# A helical minibinder against a bacterial Nudix hydrolase domain-containing protein

The starting design was a 78-residue, four-helix minibinder that lay with its first helix across the target, a bacterial Nudix hydrolase domain-containing protein.

Target sequence: MSRSKELILLGQRIRALSQTGLVYSLSEYDTERYEELSRLSDEITALATGLKPDDVASGYRPAQEYVTPKVDIRAVVFNEKDEILLVREKMDGCWSLPGGWSDVGYSPKEVAAKEVKEETGLDVLPVRLLAVMDMSKHPHPAIPYYVYKFFILCELKGGSFTETFDILGKGFFRLEELPPLSLERVLPEQIQRMYAYYKHPGEDVYLD

Starting design: SEEDEDPVAQAFMIIFLADRNAADGSQIERSLKIQARAREVIRQMSPEAIEQLKRVVRPESESMKRLLDSLLRQVGRL

Every structure and binding judgment here came from computation, not experiment.

On helix 1, binder Phe12, Met13, Ile14, Phe16 and Leu17 covered a largely nonpolar surface that included target Ile8, Thr49, Leu51, Val56, Tyr60 and the Ala142–Tyr145 loop. Binder Arg20, Asn21 and Asp24 made polar contacts along target Ser58–Arg61. Helix 2 lay against target Leu51, Asp55 and Ser58, while helices 3 and 4 reached the loops around target Met91 and Glu184. All mutations were in the binder, and each design was compared with the best so far, called the working design.

## Arg55Asn/Glu60Met

Arg55Asn/Glu60Met was predicted to be neutral. On helix 3, binder Arg55 had rested against target Asp92 and Cys94, whereas the shorter Asn only grazed the surface. Binder Met60 removed a negative charge near target Glu184 and met Tyr145, while binder Asp4 lost its hydrogen bond to target Ser4. Gains and losses may have cancelled, and neither mutation was kept.

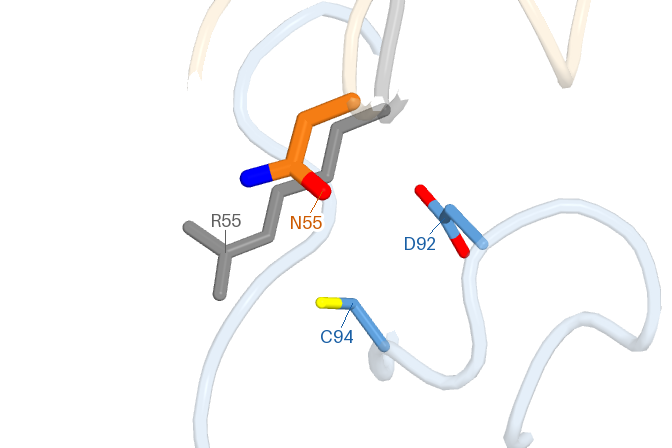
Arg55Asn near target Asp92 and Cys94, with the old side chain gray, the new one orange and target residues blue. Dashes in these pictures mark polar contacts in a single prediction; the text counts only contacts that most of the models share.

## Asn21His/Arg58Ile

Asn21His/Arg58Ile scored below the starting design and was dropped. Binder Asn21 had hydrogen-bonded to target Ser58, and binder Arg58 had leaned on target Met91. A histidine ring may fit poorly where the small amide sat, but the model could not place this variant reliably, and either mutation could have been responsible.

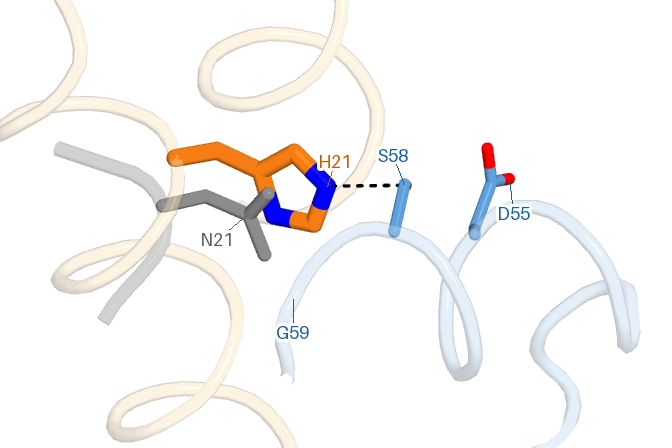
Asn21His beside target Asp55, Ser58 and Gly59.

## Arg58Tyr/Glu60Gln

With Arg58Tyr/Glu60Gln, predicted affinity rose, and this became the working design. Binder Tyr58 kept the contact with target Met91 and added Asp92, although binder Pro59 lost touch with that methionine. Binder Gln60 hydrogen-bonded to target Glu184, where two acids had faced each other. Relief of that repulsion plausibly helped, but its share could not be separated from the tyrosine's.

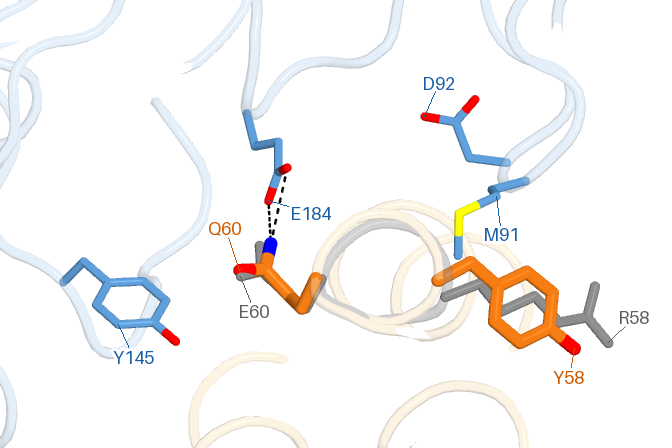
Arg58Tyr and Glu60Gln with target Met91, Asp92, Tyr145 and Glu184.

## Phe12Arg/Ile14Val

Phe12Arg/Ile14Val was less likely to bind, by the model, and was set aside. On helix 1, binder Phe12 had covered target Ala142, Ile143 and Pro144, and binder Ile14 had met target Thr49. The new pose was uncertain. A charge against that nonpolar loop, or valine's shorter reach, may have been costly.

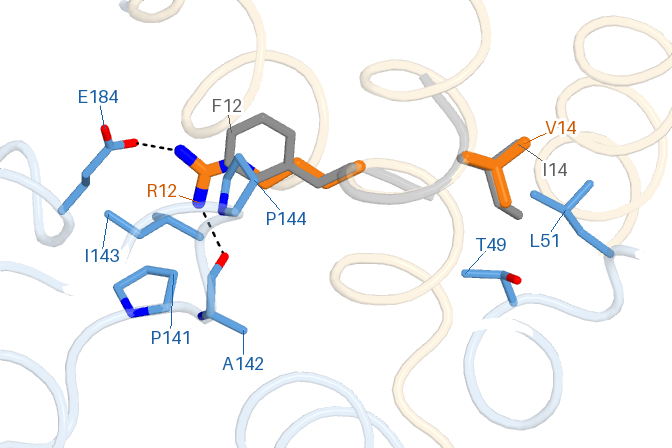
Phe12Arg and Ile14Val with target Thr49, Leu51 and Pro141–Pro144.

## Asp6Ser/Ile14Arg/Lys33Arg/Val56Arg

Asp6Ser/Ile14Arg/Lys33Arg/Val56Arg scored far below the working design and was discarded without a dependable pose. Binder Asp6 had hydrogen-bonded to target Ser2, and binder Lys33 had formed a salt bridge with target Asp55. Binder Ile14 and Val56 had touched target Thr49 and Pro141, respectively. Long, charged arginines may have suited those compact contacts poorly.

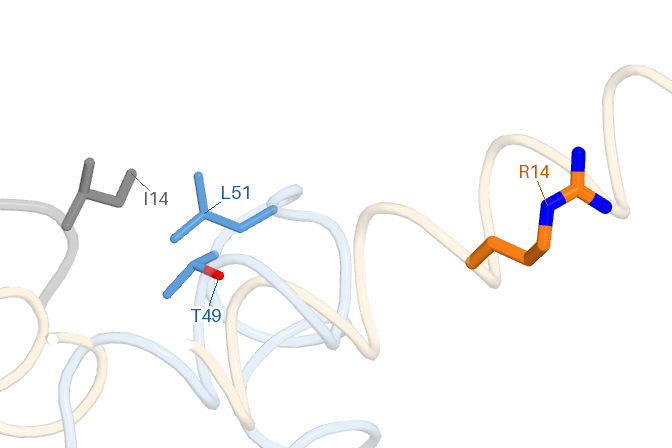
Ile14Arg laid onto the earlier design's pose, near target Thr49 and Leu51.

## Gln10Arg/Phe16Leu/Asn21Phe/Pro47Asp

Gln10Arg/Phe16Leu/Asn21Phe/Pro47Asp was predicted to be strongly deleterious and was not kept. Binder Gln10 had hydrogen-bonded to the backbone of target Ala48, and binder Pro47 had no lasting contact. The mutations also removed the ring lying against target Tyr60, Pro144 and Tyr145 and the amide bonded to target Ser58. Either loss could have mattered, but no reliable pose emerged to show how.

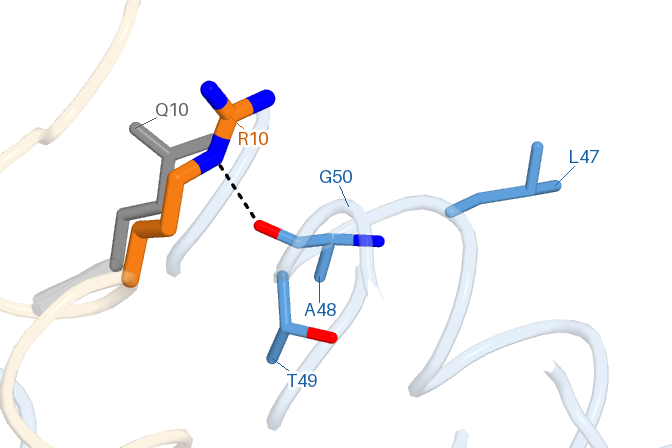
Gln10Arg beside target Leu47–Gly50.

## Gln10Arg/Phe12Gln

Gln10Arg/Phe12Gln was far superior by the score and became the working design. Like the glutamine before it, binder Arg10 bonded to the backbone of target Ala48 and touched Thr49. Binder Gln12 stayed against target Ala142 and Ile143 but gave up Pro144. These contacts did not explain so large a gain, though the result showed that position 12 did not require an aromatic ring.

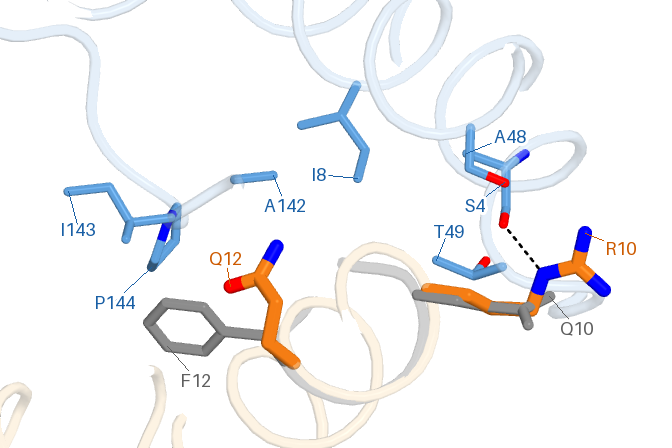
Gln10Arg and Phe12Gln with target Ala48, Thr49 and Ala142–Pro144.

## Ala9Gly/Arg30Trp

After Ala9Gly/Arg30Trp, predicted affinity fell sharply, and the working design stood. Binder Arg30 on helix 2 had made a salt bridge to target Asp55 and a hydrogen bond to Ser58, a pairing tryptophan cannot reproduce. Binder Ala9 had only skimmed the target, but glycine may have loosened helix 1. The variant's placement was too doubtful to confirm either idea.

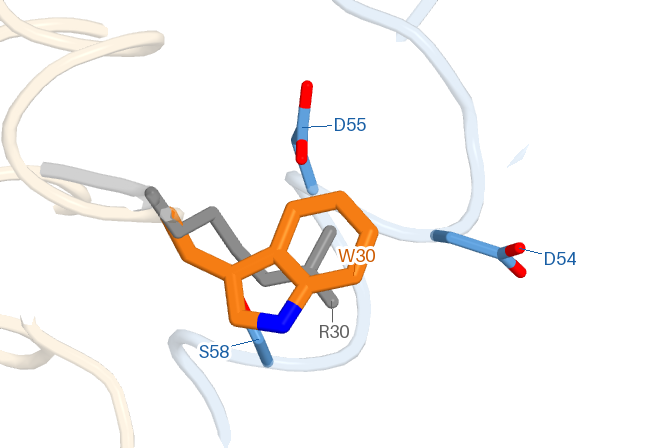
Arg30Trp near target Asp54, Asp55 and Ser58.

## Ala9Met/Arg10Thr

Ala9Met/Arg10Thr was far inferior by the score and was dropped, its pose unresolved. Binder Ala9 had sat close to target Ser4, Lys5, Ile8 and Ala142, perhaps leaving no room for methionine. Threonine is less favorable in helices than arginine and may have been too short to bond to the backbone of target Ala48.

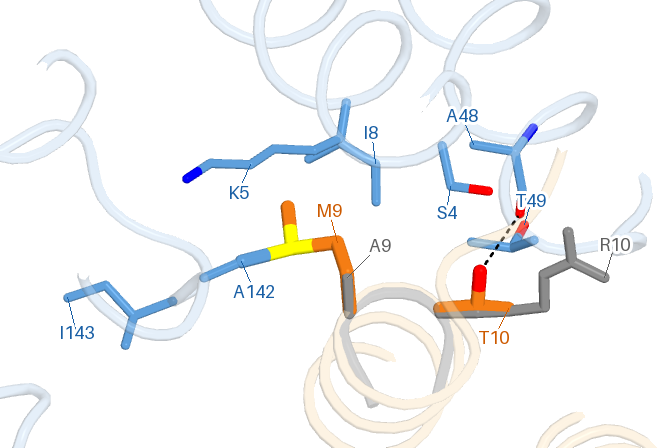
Ala9Met and Arg10Thr with target Ser4, Lys5, Ile8, Ala48 and Thr49.

## Asn21Arg/Val56Ala

By the model, Asn21Arg/Val56Ala was much less likely to bind, so it was not adopted. Binder Asn21 had bonded to target Ser58, and binder Val56 had rested on target Pro141. As with histidine and phenylalanine, arginine at position 21 came with an uncertain pose. That suggested a need for a small polar residue, although other mutations were always present.

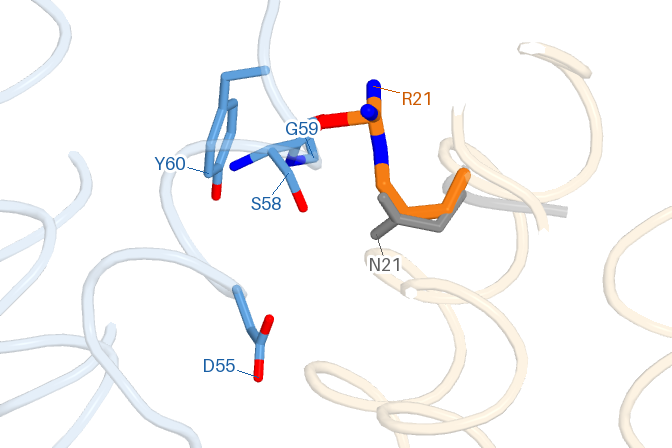
Asn21Arg beside target Asp55 and Ser58–Tyr60.

## Arg20Asp/Arg37Ser

Arg20Asp/Arg37Ser scored far below the working design and was discarded. Binder Arg20 and Arg37 had donated hydrogen bonds to the backbone of target Gly59 and Thr49, respectively. Aspartate cannot donate such a bond, and serine probably lacked the reach, though the model settled on no clear arrangement.

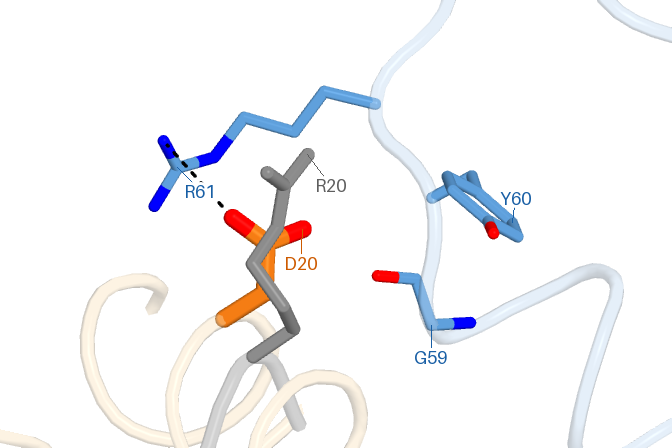
Arg20Asp near target Gly59, Tyr60 and Arg61.

## Phe16Leu/Lys33Glu/Pro59Leu/Lys65Leu

With Phe16Leu/Lys33Glu/Pro59Leu/Lys65Leu, predicted affinity fell steeply, and nothing was carried forward. Binder Pro59 had contacted target Asp92 and Arg185, while binder Lys33 and Lys65 had brushed target Asp55 and Met91, respectively. The new contacts could not be trusted. Losing the ring beside target Tyr60 and putting an acid near target Asp55 were both plausible costs.

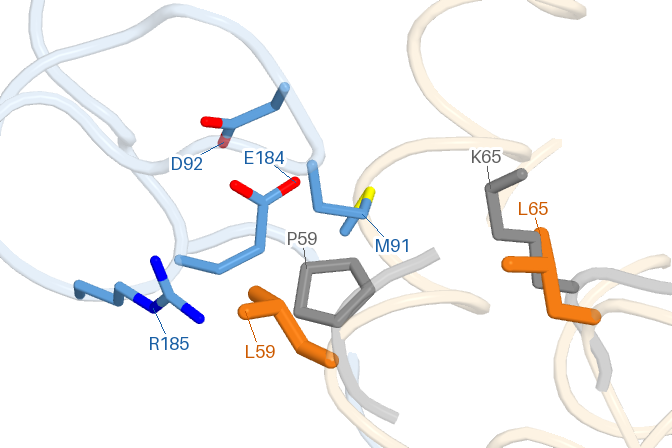
Pro59Leu and Lys65Leu with target Met91, Asp92, Glu184 and Arg185.

## Gln12Leu/Phe16Thr/Arg30Phe/Gln60Met

Gln12Leu/Phe16Thr/Arg30Phe/Gln60Met was predicted to be highly deleterious and was set aside. Binder Gln12 had lain against target Ala142 and Ile143, while binder Gln60 by then made only glancing contacts. The design gave up both the aromatic ring at position 16 and the charge that paired position 30 with target Asp55, which may be why it could not be placed reliably.

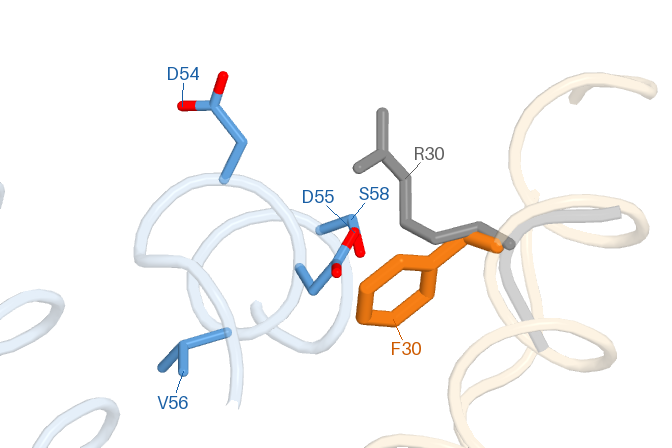
Arg30Phe laid onto the earlier design's pose, near target Asp54–Val56 and Ser58.

## Asp24Gln/Ile28Arg

Asp24Gln/Ile28Arg scored above the working design and replaced it. Binder Asp24, late in helix 1, had formed a salt bridge with target Arg61. Glutamine still lay against that arginine and hydrogen-bonded to the backbone of target Ser58, perhaps thanks to its extra length and donor group. Binder position 28 had no persistent contact before or after, though an indirect contribution remained possible.

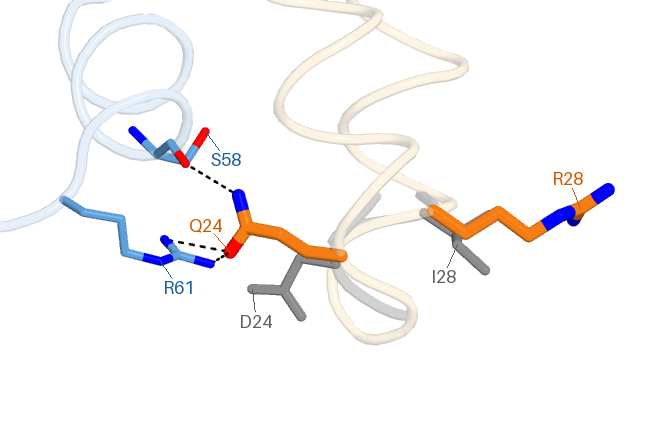
Asp24Gln and Ile28Arg with target Ser58 and Arg61.

## Arg20Gln/Lys33Arg

Arg20Gln/Lys33Arg was predicted to be beneficial, and both mutations were kept. Binder Gln20 still touched target Gly59 but lost the backbone hydrogen bond, which binder Gln24 took over by leaving target Ser58. Binder Arg33 retained the salt bridge to target Asp55 and lay against target Lys52 despite their like charges. Binder Arg10 gained a hydrogen bond to target Ser4, and binder Ile14 met target Leu51, so the benefit may have been spread across the interface.

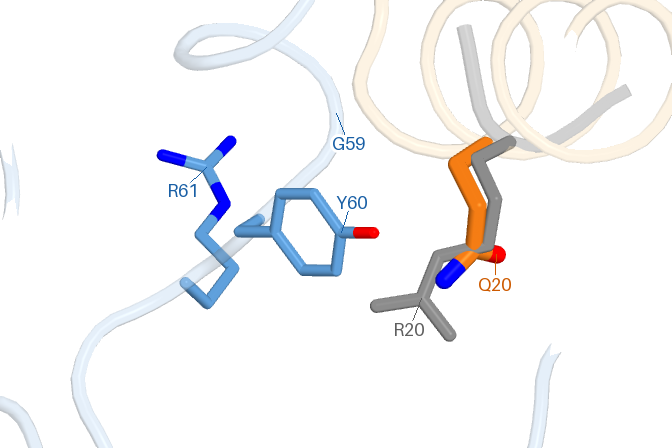
Arg20Gln beside target Gly59, Tyr60 and Arg61.

## Leu17Pro/Lys65Leu

Leu17Pro/Lys65Leu was far inferior by the score and was dropped. Binder Leu17 had nestled among target Leu51, Val56 and Tyr60, and binder Lys65 had touched target Met91. Proline probably both reduced that hydrophobic contact and distorted helix 1, although the pose was uncertain and neither mutation was tested alone.

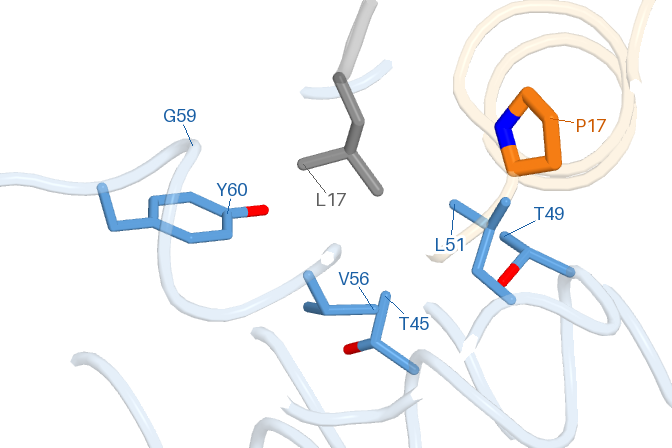
Leu17Pro laid onto the earlier design's pose, among target Leu51, Val56 and Tyr60.

## Phe16Tyr/Ser46Thr

Phe16Tyr/Ser46Thr left predicted affinity about level, and the working design stayed unchanged. Binder Tyr16 met target Tyr60, Pro144 and Tyr145 as phenylalanine had, suggesting that the site accepted either ring. Binder position 46, in a loop, had no lasting target contact as serine or threonine.

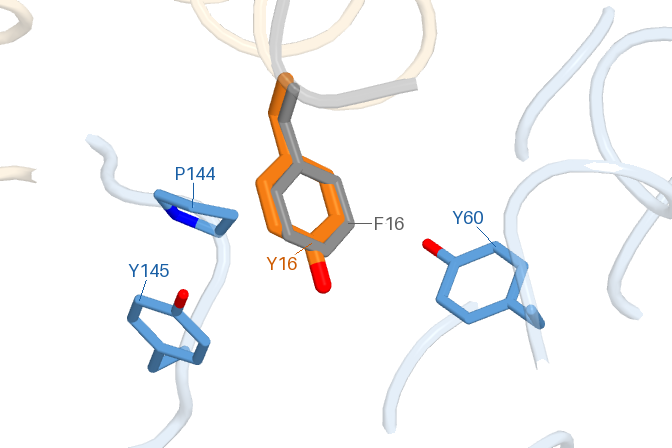
Phe16Tyr against target Tyr60, Pro144 and Tyr145.

## Pro7Leu/Arg10Gln/Phe16Tyr/Ser46Thr

Pro7Leu/Arg10Gln/Phe16Tyr/Ser46Thr was more likely to bind, by the model, and became the working design. Binder Tyr16 kept the ring's contacts, and positions 7 and 46 stayed off the interface. Binder Gln10 only grazed target Ser4, Ala48 and Thr49, giving up arginine's hydrogen bonds. Meanwhile, binder Asp6 shifted its hydrogen bonding from target Ser2 to the target's Ser4 side chain and Arg3–Ser4 backbone.

Because Phe16Tyr/Ser46Thr had been neutral, the gain probably involved Pro7Leu, Arg10Gln or both, perhaps by reseating the start of helix 1.

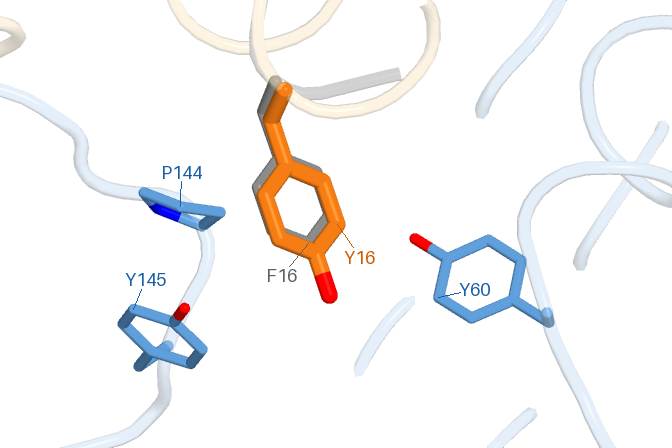
Phe16Tyr with target Tyr60, Pro144 and Tyr145.

## The final design

That last design was the best overall, scoring far above the start with a confidently predicted interface. It carried Pro7Leu/Phe12Gln/Phe16Tyr/Arg20Gln/Asp24Gln/Ile28Arg/Lys33Arg/Ser46Thr/Arg58Tyr/Glu60Gln, and position 10 had returned to glutamine.

Final sequence: SEEDEDLVAQAQMIIYLADQNAAQGSQRERSLRIQARAREVIRQMTPEAIEQLKRVVYPQSESMKRLLDSLLRQVGRL

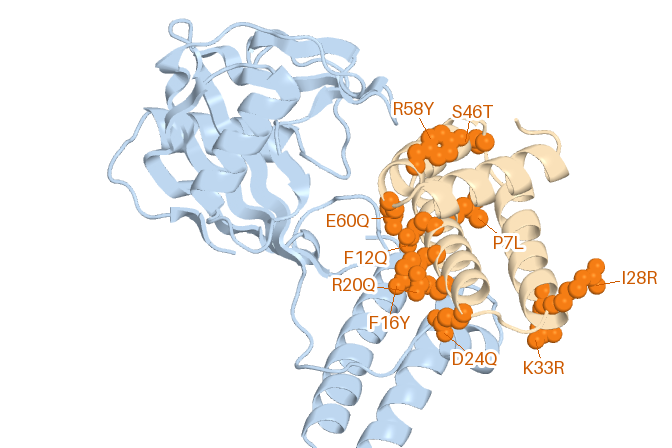
The final complex, with the target pale blue, the binder pale orange and side chains that differ from the start as orange spheres.

## What the predictions favored

The predictions favored an intact helix 1 with a hydrophobic center. Binder Met13, Ile14 and Leu17 covered target Ile8, Thr45, Thr49, Leu51 and Val56, while Phe or Tyr at position 16 met target Tyr60, Pro144 and Tyr145. Binder Met13 was never varied, so its role was inferred from contacts alone.

Around that center, they favored polar side chains able to reach specific partners: binder Asp6 at the target's N-terminus, binder Asn21 at target Ser58, and binder Gln24 and Arg37 at the backbone of target Gly59 and Thr49. Positive charges at binder positions 30 and 33 paired with target Asp55. Alanine suited position 9, and glutamine suited positions 12 and 20. Helix 3 appeared secondary, since binder Tyr58 and Gln60 held no steady contact in the end.

Designs fared worse when they put proline at binder position 17, glycine or methionine at 9, a nonaromatic residue at 16, arginine at 12 or 14, or an acid at 20 or 33, or when they replaced Asn21, Arg30, Arg37 or Val56. Each of these came with other mutations, so the predictions favored avoiding them without establishing any one as the cause.